The starting design is a nanobody modelled against an ABC transporter-related protein from Cytophagales, with all three CDR loops resting on a patch of helices and loops. Structures are computed, and so is every verdict on whether binding improves, weakens or holds.

Target sequence: MVLEINELTQRYGEREILSIPSFAIEKGIYWVQGENGAGKSTLFRTLAGMLPFEGSVRIDNQYDLKKDPVEYRLRLNLGEAEPLYPSFLTPADLIGFVAEAQRATREQCDTLIEAFGINYLQNPFGSCSSGMVKKVSLLLAFLGNPSIIILDEPLITIDREAREVLFGLIKEHHRNGVTFLLSSHQLFEQEGLHVSQSFRLKDKTLIATDLL

Starting nanobody: QVQLVESGGGLVQPGGSLRLSCVASGFTFPPGLIIIWGWFRQAPGKEREGLSRINNGKIPFTSYSDSVKGRFTISRDNAKNTVYLQMNSLKPEDTAVYYCARYEWNPDTRPERYYWGQGTQVTVSS

The predicted pose of the binder on its target:
Amino acid sequence: MVLEINELTQRYGEREILSIPSFAIEKGIYWVQGENGAGKSTLFRTLAGMLPFEGSVRIDNQYDLKKDPVEYRLRLNLGEAEPLYPSFLTPADLIGFVAEAQRATREQCDTLIEAFGINYLQNPFGSCSSGMVKKVSLLLAFLGNPSIIILDEPLITIDREAREVLFGLIKEHHRNGVTFLLSSHQLFEQEGLHVSQSFRLKDKTLIATDLL
Amino acid sequence: QVQLVESGGGLVQPGGSLRLSCVASGFTFPPGLIIIWGWFRQAPGKEREGLSRINNGKIPFTSYSDSVKGRFTISRDNAKNTVYLQMNSLKPEDTAVYYCARYEWNPDTRPERYYWGQGTQVTVSS
């Protein structure tokens, strides 16, 4: 199993947002659907170690998020739907930090910077458009050597060129054994991605579904 | 709880050099913070001017204002929680109170924190 969730409960105050008794996947490309407000962002941030939770989450049959947080977080990257970074920071600051945390090489950083056309490394995020910020967020998701990459609404706000770069990276990394969890309003199969299974976040849990 | 203390200011003749240091002390934070150091200055009757910045990465990213580029060099020692400003080819126009600043951001919990030093006087005069 590349990802295993057992008895996961996540709350905001007294309000239960997630209640996932059991969920497990092997290597593949997975589509995660759900209505706005169903808790997809909460689920993904919880899996990325950004939110507290009860229960357990494990990667590669070995690394538990609570017991092995450093090894776990090296293996899971998240590209958020609406990335929000402090206006004072620059893409260079953030890429440099994440690259160190994920043990990415300078060559990997430079390749991704060039591929996404990020020529604004020194511009504070406060002077960047949402599309410029989104491209940086997508770049960060590919740093290091993760087992799992989660992309939440990766297609919003980016142009056609960045979209083609993204799909090329997804195909290449999946071919090399990376598992993807993708959330989008539209199906990715038109872009040549072969989705292994679809899931829907409903009633605080994940349910296997058929592709549309 | 974090305090920044500058040192190394003083009186110097035009063309001279000074090295400023700024040490952060107090409770140290867990790993996973983005830390940005900055040097600023304020001359009498003028607004505070940003001079240089450096991040805490293993491979540092630095930037400089046009007024000091080529003459000033920022560096840091992460193990000592210290940032430095090497100032060469000093001019009378460099006379000001110099401040260090430290910015901290936790990407997981997202609080921002800003700390400022008390300042150290640099006077460039014949």
């Amino acid at each position: 199993m590349v990802l295993e969730i057992n008895e996961l409960t996540q709350r905001y105050g007294e309000r239960e947002i997630l209640s996932i008794p059991s969920f497990a996947i092997e290597k593949g490309i997975y589509w995660v659907q759900g209505e706005n407000g169903a808790g997809k962002s909460t689920l993904f941030r919880t899996l990325a170690g950004m939110l507290p939770f009860e229960g357990s989450v494990r990667i590669d049959n070995q690394y538990d998020l609570k017991k092995d947080p450093v090894e776990y977080r090296l293996r899971l990257n998240l590209g958020e739907a609406e990335p929000l970074y402090p206006s004072f920071l620059t893409p260079a600051d953030l890429i440099g930090f994440v690259a160190e945390a994920q043990r990415a090489t300078r060559e990997q950083c430079d390749t991704l910077i060039e591929a996404f056309g990020i020529n604004y490394l020194q511009n504070p995020f406060g002077s960047c458009s949402s599309g410029m910020v989104k491209k940086v967020s997508l770049l960060l998701a590919f740093l290091g050597n993760p087992s799992i990459i989660i992309l939440d609404e990766p297609l919003i706000t980016i142009d056609r060129e960045a979209r083609e770069v993204l799909f090329g990276l997804i195909k290449e990394h999946h071919r090399n054994g990376v598992t993807f969890l993708l959330s989008s309003h539209q199906l990715f199969e038109q872009e040549g991605l072969h989705v292994s299974q679809s899931f829907r976040l409903k009633d605080k849990t994940l349910i296997a579904t058929d592709l549309l | 709880q974090v305090q920044l203390v500058e040192s190394g200011g003083g009186l110097v003749q035009p063309g001279g050099s000074l090295r400023l240091s700024c040490v952060a002390s107090g409770f140290t934070f867990p790993p996973g913070l983005i830390i940005i150091w900055g040097w600023f200055r304020q001359a009498p009757g003028k607004e505070r001017e940003g001079l240089s910045r450096i991040n805490n990465g293993k491979i540092p990213f630095t930037s400089y204002s046009d007024s000091v580029k080529g003459r000033f060099t920022i560096s840091r020692d992460n193990a000592k929680n210290t940032v430095y400003l090497q100032m060469n080819s000093l001019k009378p126009e460099d006379t000001a109170v110099y401040y260090c600043a430290r910015y901290e951001w936790n990407p997981d919990t997202r609080p921002e924190r800003y700390y400022w030093g008390q300042g150290t006087q640099v006077t460039v005069s014949s």

Numbering runs sequentially along each chain, without an antibody scheme. At the centre of the interface, binder residues I34, I36, Y103, W105 and P107 cover the target's hydrophobic P86, F88, L89 and F97. Around them, binder R53, D108 and R110 form salt bridges with target D93, R73 and E80, respectively. Each variant is made from and compared with the reference, meaning the best design so far, and all substitutions are in the binder.

Q: What does R53N/F61T do in CDR2?

A: The variant is predicted to bind far worse. In the reference, R53 pairs with target D93, and F61 lies against target A92 and Q122. Asparagine removes the charge and threonine the ring. Either loss could matter, but the variant cannot be placed reliably, so its contacts are unknown.

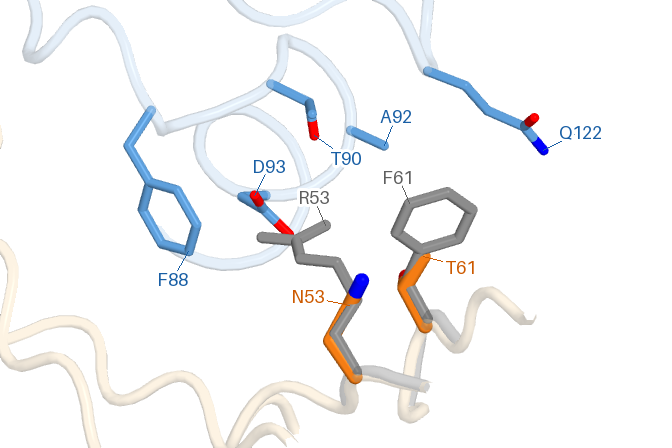
R53N/F61T overlaid on the reference pose near target A92, D93 and Q122, with old side chains gray, new ones orange and target residues blue. The close-ups each come from a single predicted structure, whose polar contacts are dashed; only those that persist from model to model count as bonds in the text.

Q: How does K58N/W105I/D108I fare?

A: Predicted binding is much worse, with no dependable pose. The original residues supply a backbone hydrogen bond with target E100, a broad ring over target P86 and L89, and the salt bridge to target R73. Isoleucine at 105 stays hydrophobic but probably covers less of that loop.

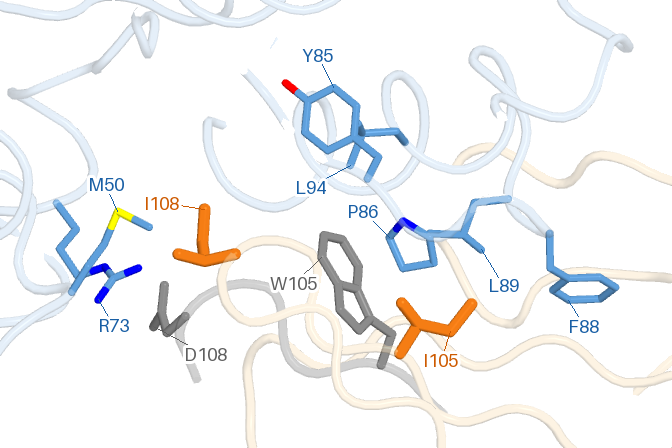
D108I and W105I overlaid on the reference pose, beside target R73, P86 and L89.

Q: What about N55D/D108E?

A: This pair is expected to bind far worse, and its placement is uncertain. Binder N55 sits at the fringe of target D93, so aspartate could bring two negative charges together. Glutamate at 108 keeps the charge that pairs with target R73, though its extra length may alter the geometry.

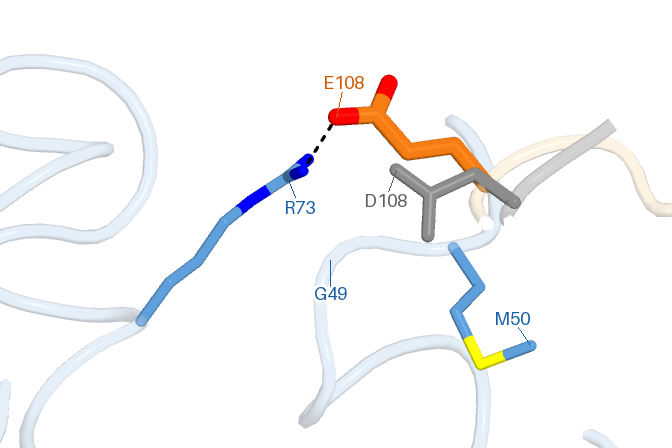
D108E with target G49, M50 and R73.

Q: What follows from I36Y/Y103M/D108M?

A: Modelled binding is much worse. Binder I36 and Y103 normally share target F88 and L89, and enlarging one while removing the other's ring may spoil their joint fit. The charge facing target R73 also goes. No trustworthy pose emerges to distinguish these effects.

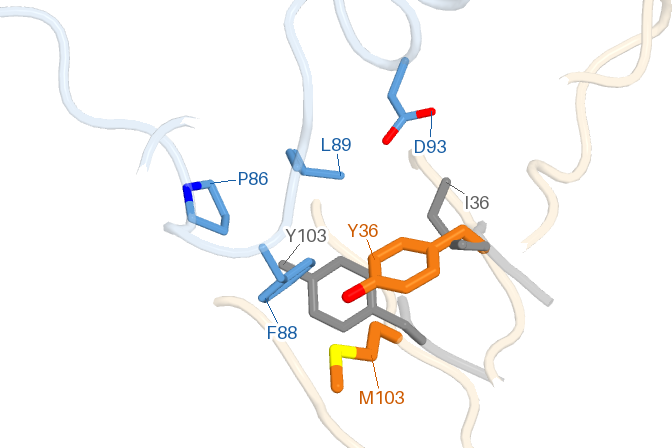
I36Y and Y103M around target P86, F88, L89 and D93.

Q: Does I34W/I59A change anything?

A: Predicted binding is about the same. Tryptophan at 34 keeps target F97 and trades L89 for L94 and V98, while residue 59 remains marginal. Binder I36 and R53 gain contacts, but Y103 leaves target L89 and P107 leaves target F97. The gains and losses may cancel, and the starting design remains the reference.

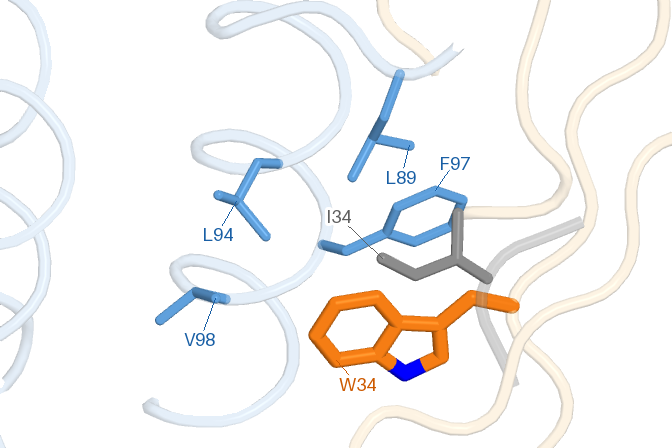
I34W among target L89, L94, F97 and V98.

Q: What happens with I36M/W105V?

A: It is predicted to bind far worse and has no clear position on the target. Branched I36, which meets target F88, L89 and D93, becomes a flexible chain, and the ring over target P86 and L89 shrinks to valine. Hydrophobicity alone seems insufficient here.

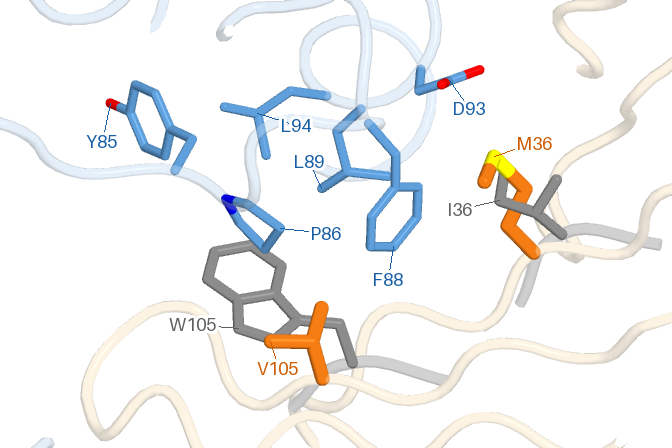
I36M/W105V near target P86, F88, L89 and D93.

Q: How does K58R/F61W/R110V compare?

A: Computed binding is far worse, without a reliable pose. Arginine preserves the charge near target E100, tryptophan needs more room beside target A92 and Q122, and valine cannot form the salt bridge to target E80. Whatever relief comes from removing a positive charge near target R45 appears to be outweighed.

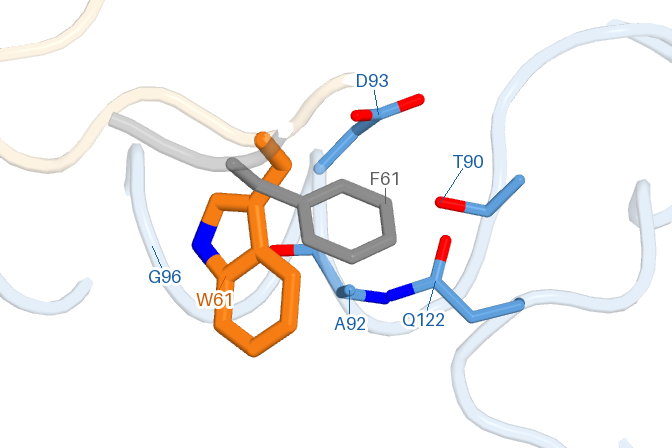
F61W beside target A92, D93, G96 and Q122.

Q: And I34V/K58D?

A: The prediction is essentially unchanged, so the reference stays. Valine still reaches target L89 and F97, while binder R53 and W105 add contacts with target F88 and L94, respectively. Aspartate at 58 keeps the backbone hydrogen bond with target E100 despite their like charges, suggesting that a positive charge there is dispensable.

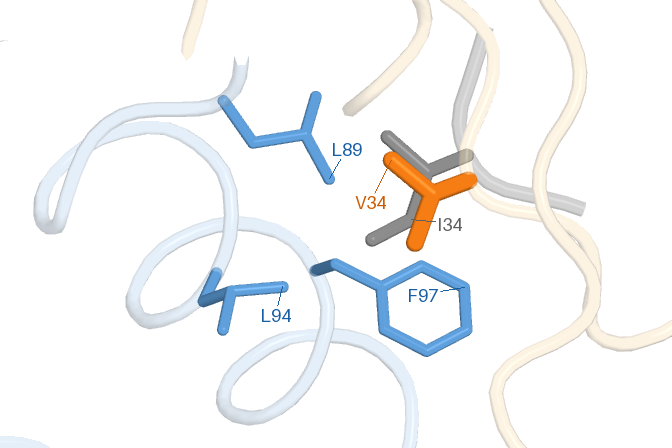
I34V with target L89, L94 and F97.

Q: What does Y103V/W105I do in CDR3?

A: Much worse binding is predicted, and the pose is unresolved. The two original rings together cover target P86, F88 and L89. Smaller, branched side chains probably cannot match the broad faces that aromatics offer to proline and phenylalanine.

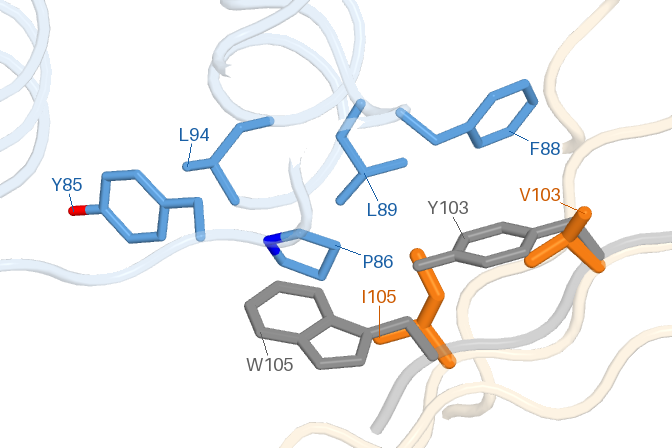
Y103V/W105I overlaid on the reference pose at target P86, F88 and L89.

Q: Where does N55Y/F61R/D108P lead?

A: It leads to far worse predicted binding. Tyrosine adds bulk near target D93, arginine puts a charge where a ring met target A92, and proline removes the partner of target R73 while constraining the backbone. Without a credible pose, the cause stays open.

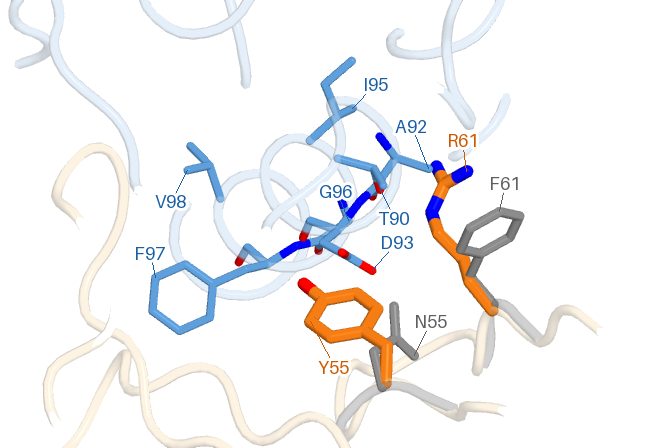
F61R and N55Y overlaid on the reference pose near target A92, D93 and G96.

Q: What is the effect of I36F/R53Q?

A: The variant is expected to bind much worse and cannot be positioned with confidence. Both original residues touch target D93. Glutamine can donate hydrogen bonds but lacks arginine's charge, and phenylalanine may crowd target F88 and L89.

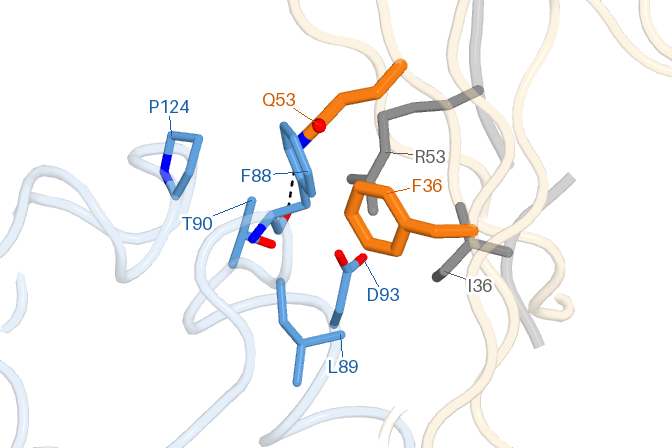
I36F/R53Q beside target F88, L89 and D93.

Q: What if the pair is L33I/R53Q?

A: Predicted binding is again far worse, with uncertain placement. Binder L33 only grazes target F97, and its substitution is conservative. Suspicion therefore falls on the lost salt bridge to target D93, although R53Q is not tested alone.

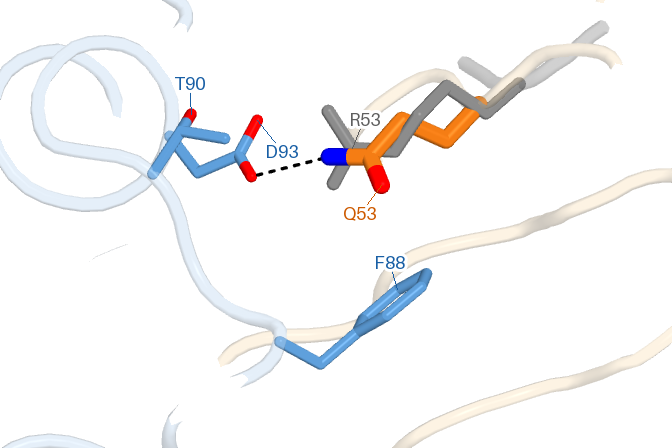
R53Q with target F88, T90 and D93.

Q: How does D108Y/Y114T fare?

A: It is predicted to bind better and becomes the reference. Tyrosine at 108 rests against target R73 in place of the salt bridge, plausibly because an aromatic ring suits arginine's long chain and flat, charged tip. Residue 114 gives up a faint contact with target F88, and binder Y103 loses target L89. The contacts point toward Y108, but the two substitutions cannot be separated.

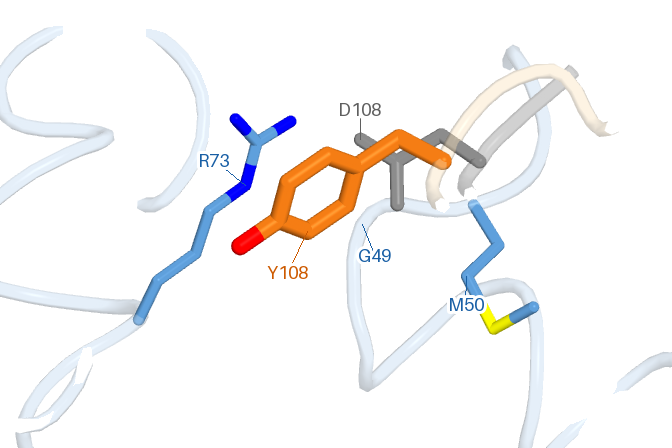
D108Y beside target G49, M50 and R73.

Q: What does F61W/R110Q do to this reference?

A: Modelled binding becomes far worse. Tryptophan keeps target A92 and adds G96, but glutamine loses the salt bridge to target E80 and merely brushes R45 and M50. Binder N55 also loses a hydrogen bond to target D93. New contacts from binder R53 and E112 to target F88 apparently do not compensate.

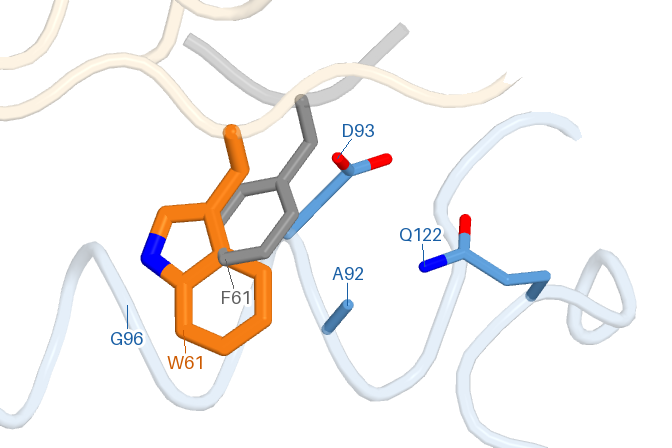
F61W among target A92, D93, G96 and Q122.

Q: What comes of I34V/F61Y/P107Y?

A: Far better binding is predicted, and all three substitutions pass into the reference. Where proline met only target F97, tyrosine at 107 spans L94, F97 and V98 on the target helix. Valine at 34 keeps target F97 but releases L89, and Y61 stays on target A92. Binder W105 gains target L94 and K58 makes its backbone hydrogen bond with target E100, while N55 loses its bond to target D93.

Fuller coverage of the hydrophobic helix face is a plausible reason. W34 reached the same target residues earlier without a net gain, so the direction of approach or the accompanying substitutions may matter too.

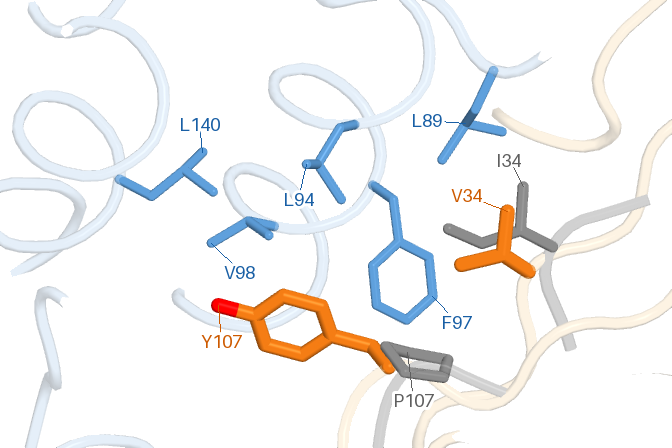
P107Y and I34V with target L89, L94, F97 and V98.

Q: How does G32A/L33Q/R53T compare?

A: It is computed to bind far worse and yields no dependable pose. Binder G32 and L33 only skim target F97, whereas threonine at 53 cannot supply the salt bridge to target D93. That loss fits the earlier R53 variants, though a change in CDR1 shape could contribute.

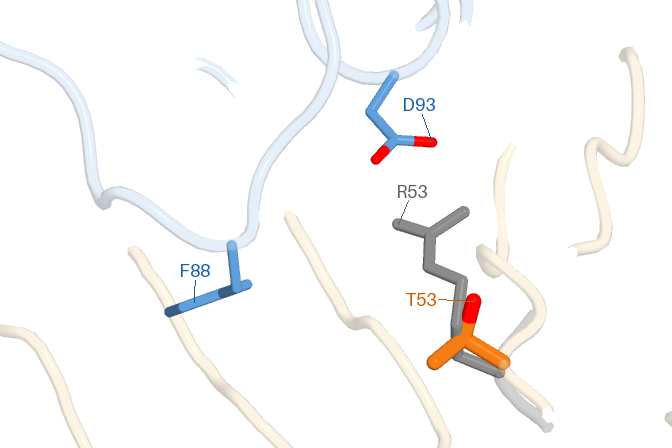
R53T near target F88 and D93.

Q: What about N55H/Y61T/R110K?

A: Predicted binding is much worse. Histidine now leans on target D93, threonine hydrogen-bonds to that same residue, and lysine retains the salt bridge to target E80. These contacts do not readily explain so large a drop. Losing the ring on target A92 may matter, as may exchanging arginine's forked tip for a single amine.

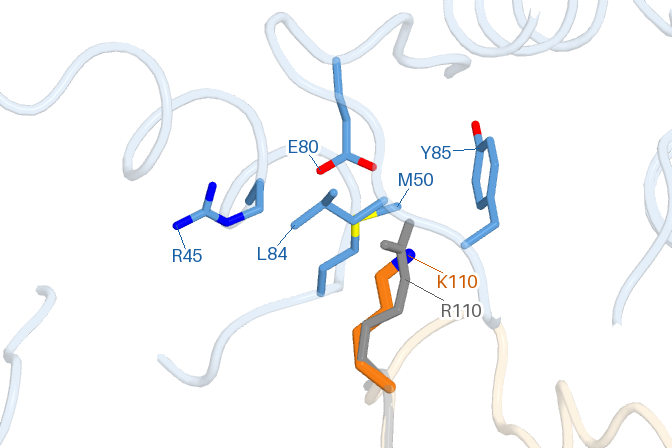
R110K with target R45, M50, E80 and Y85.

Q: What happens with I36M/R110L?

A: The variant is expected to bind far worse, leaving the reference in place. Methionine keeps target F88 but loses L89 and D93. Leucine abandons the salt bridge to target E80 and finds no lasting partner. Both losses probably count.

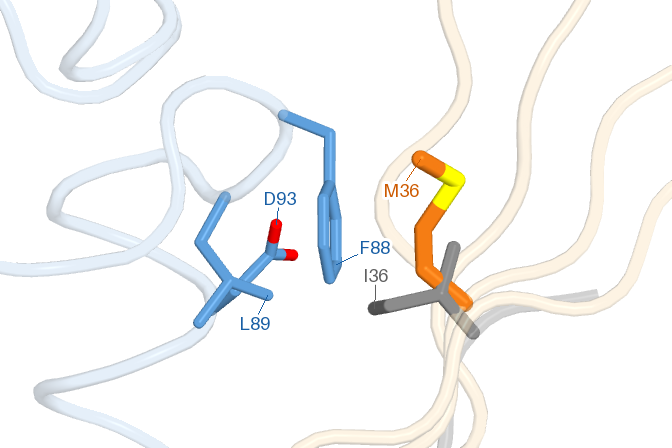
I36M beside target F88, L89 and D93.

The best design overall carries I34V/F61Y/P107Y/D108Y/Y114T. It is predicted to bind far better than the starting nanobody, and its interface is modelled with confidence.

Final sequence: QVQLVESGGGLVQPGGSLRLSCVASGFTFPPGLVIIWGWFRQAPGKEREGLSRINNGKIPYTSYSDSVKGRFTISRDNAKNTVYLQMNSLKPEDTAVYYCARYEWNYYTRPERTYWGQGTQVTVSS

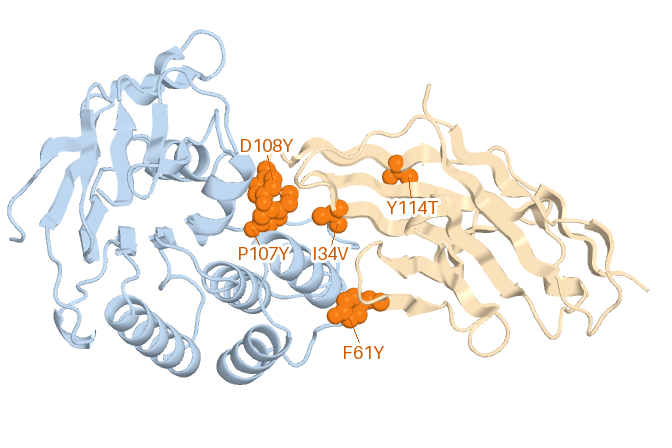
The whole final complex, with the target pale blue, the binder pale orange and side chains that differ from the start as orange spheres.

Against this target, the predictions favor a broad aromatic surface in CDR3. Binder Y103 covers target P86 and F88, W105 spans target Y85, P86, L89 and L94, Y107 lies along target L94, F97 and V98, and Y108 meets target R73. In the other binder loops, they favor isoleucine at 36 against target F88, L89 and D93, and phenylalanine or tyrosine at 61 against target A92. Two binder arginines complete the interface, R53 paired with target D93 and R110 with target E80. Binder positions 34 and 58 look more forgiving, the first accepting hydrophobic side chains of different sizes and the second even a reversed charge.

The predictions argue against replacing either arginine, reshaping I36, or removing the rings at binder positions 61, 103 and 105. Larger is not always preferred, since both variants with tryptophan at 61 are predicted to bind far worse, although both also lose R110. Because every variant combines substitutions, these preferences are inferred from recurring patterns, and no single position's contribution is established.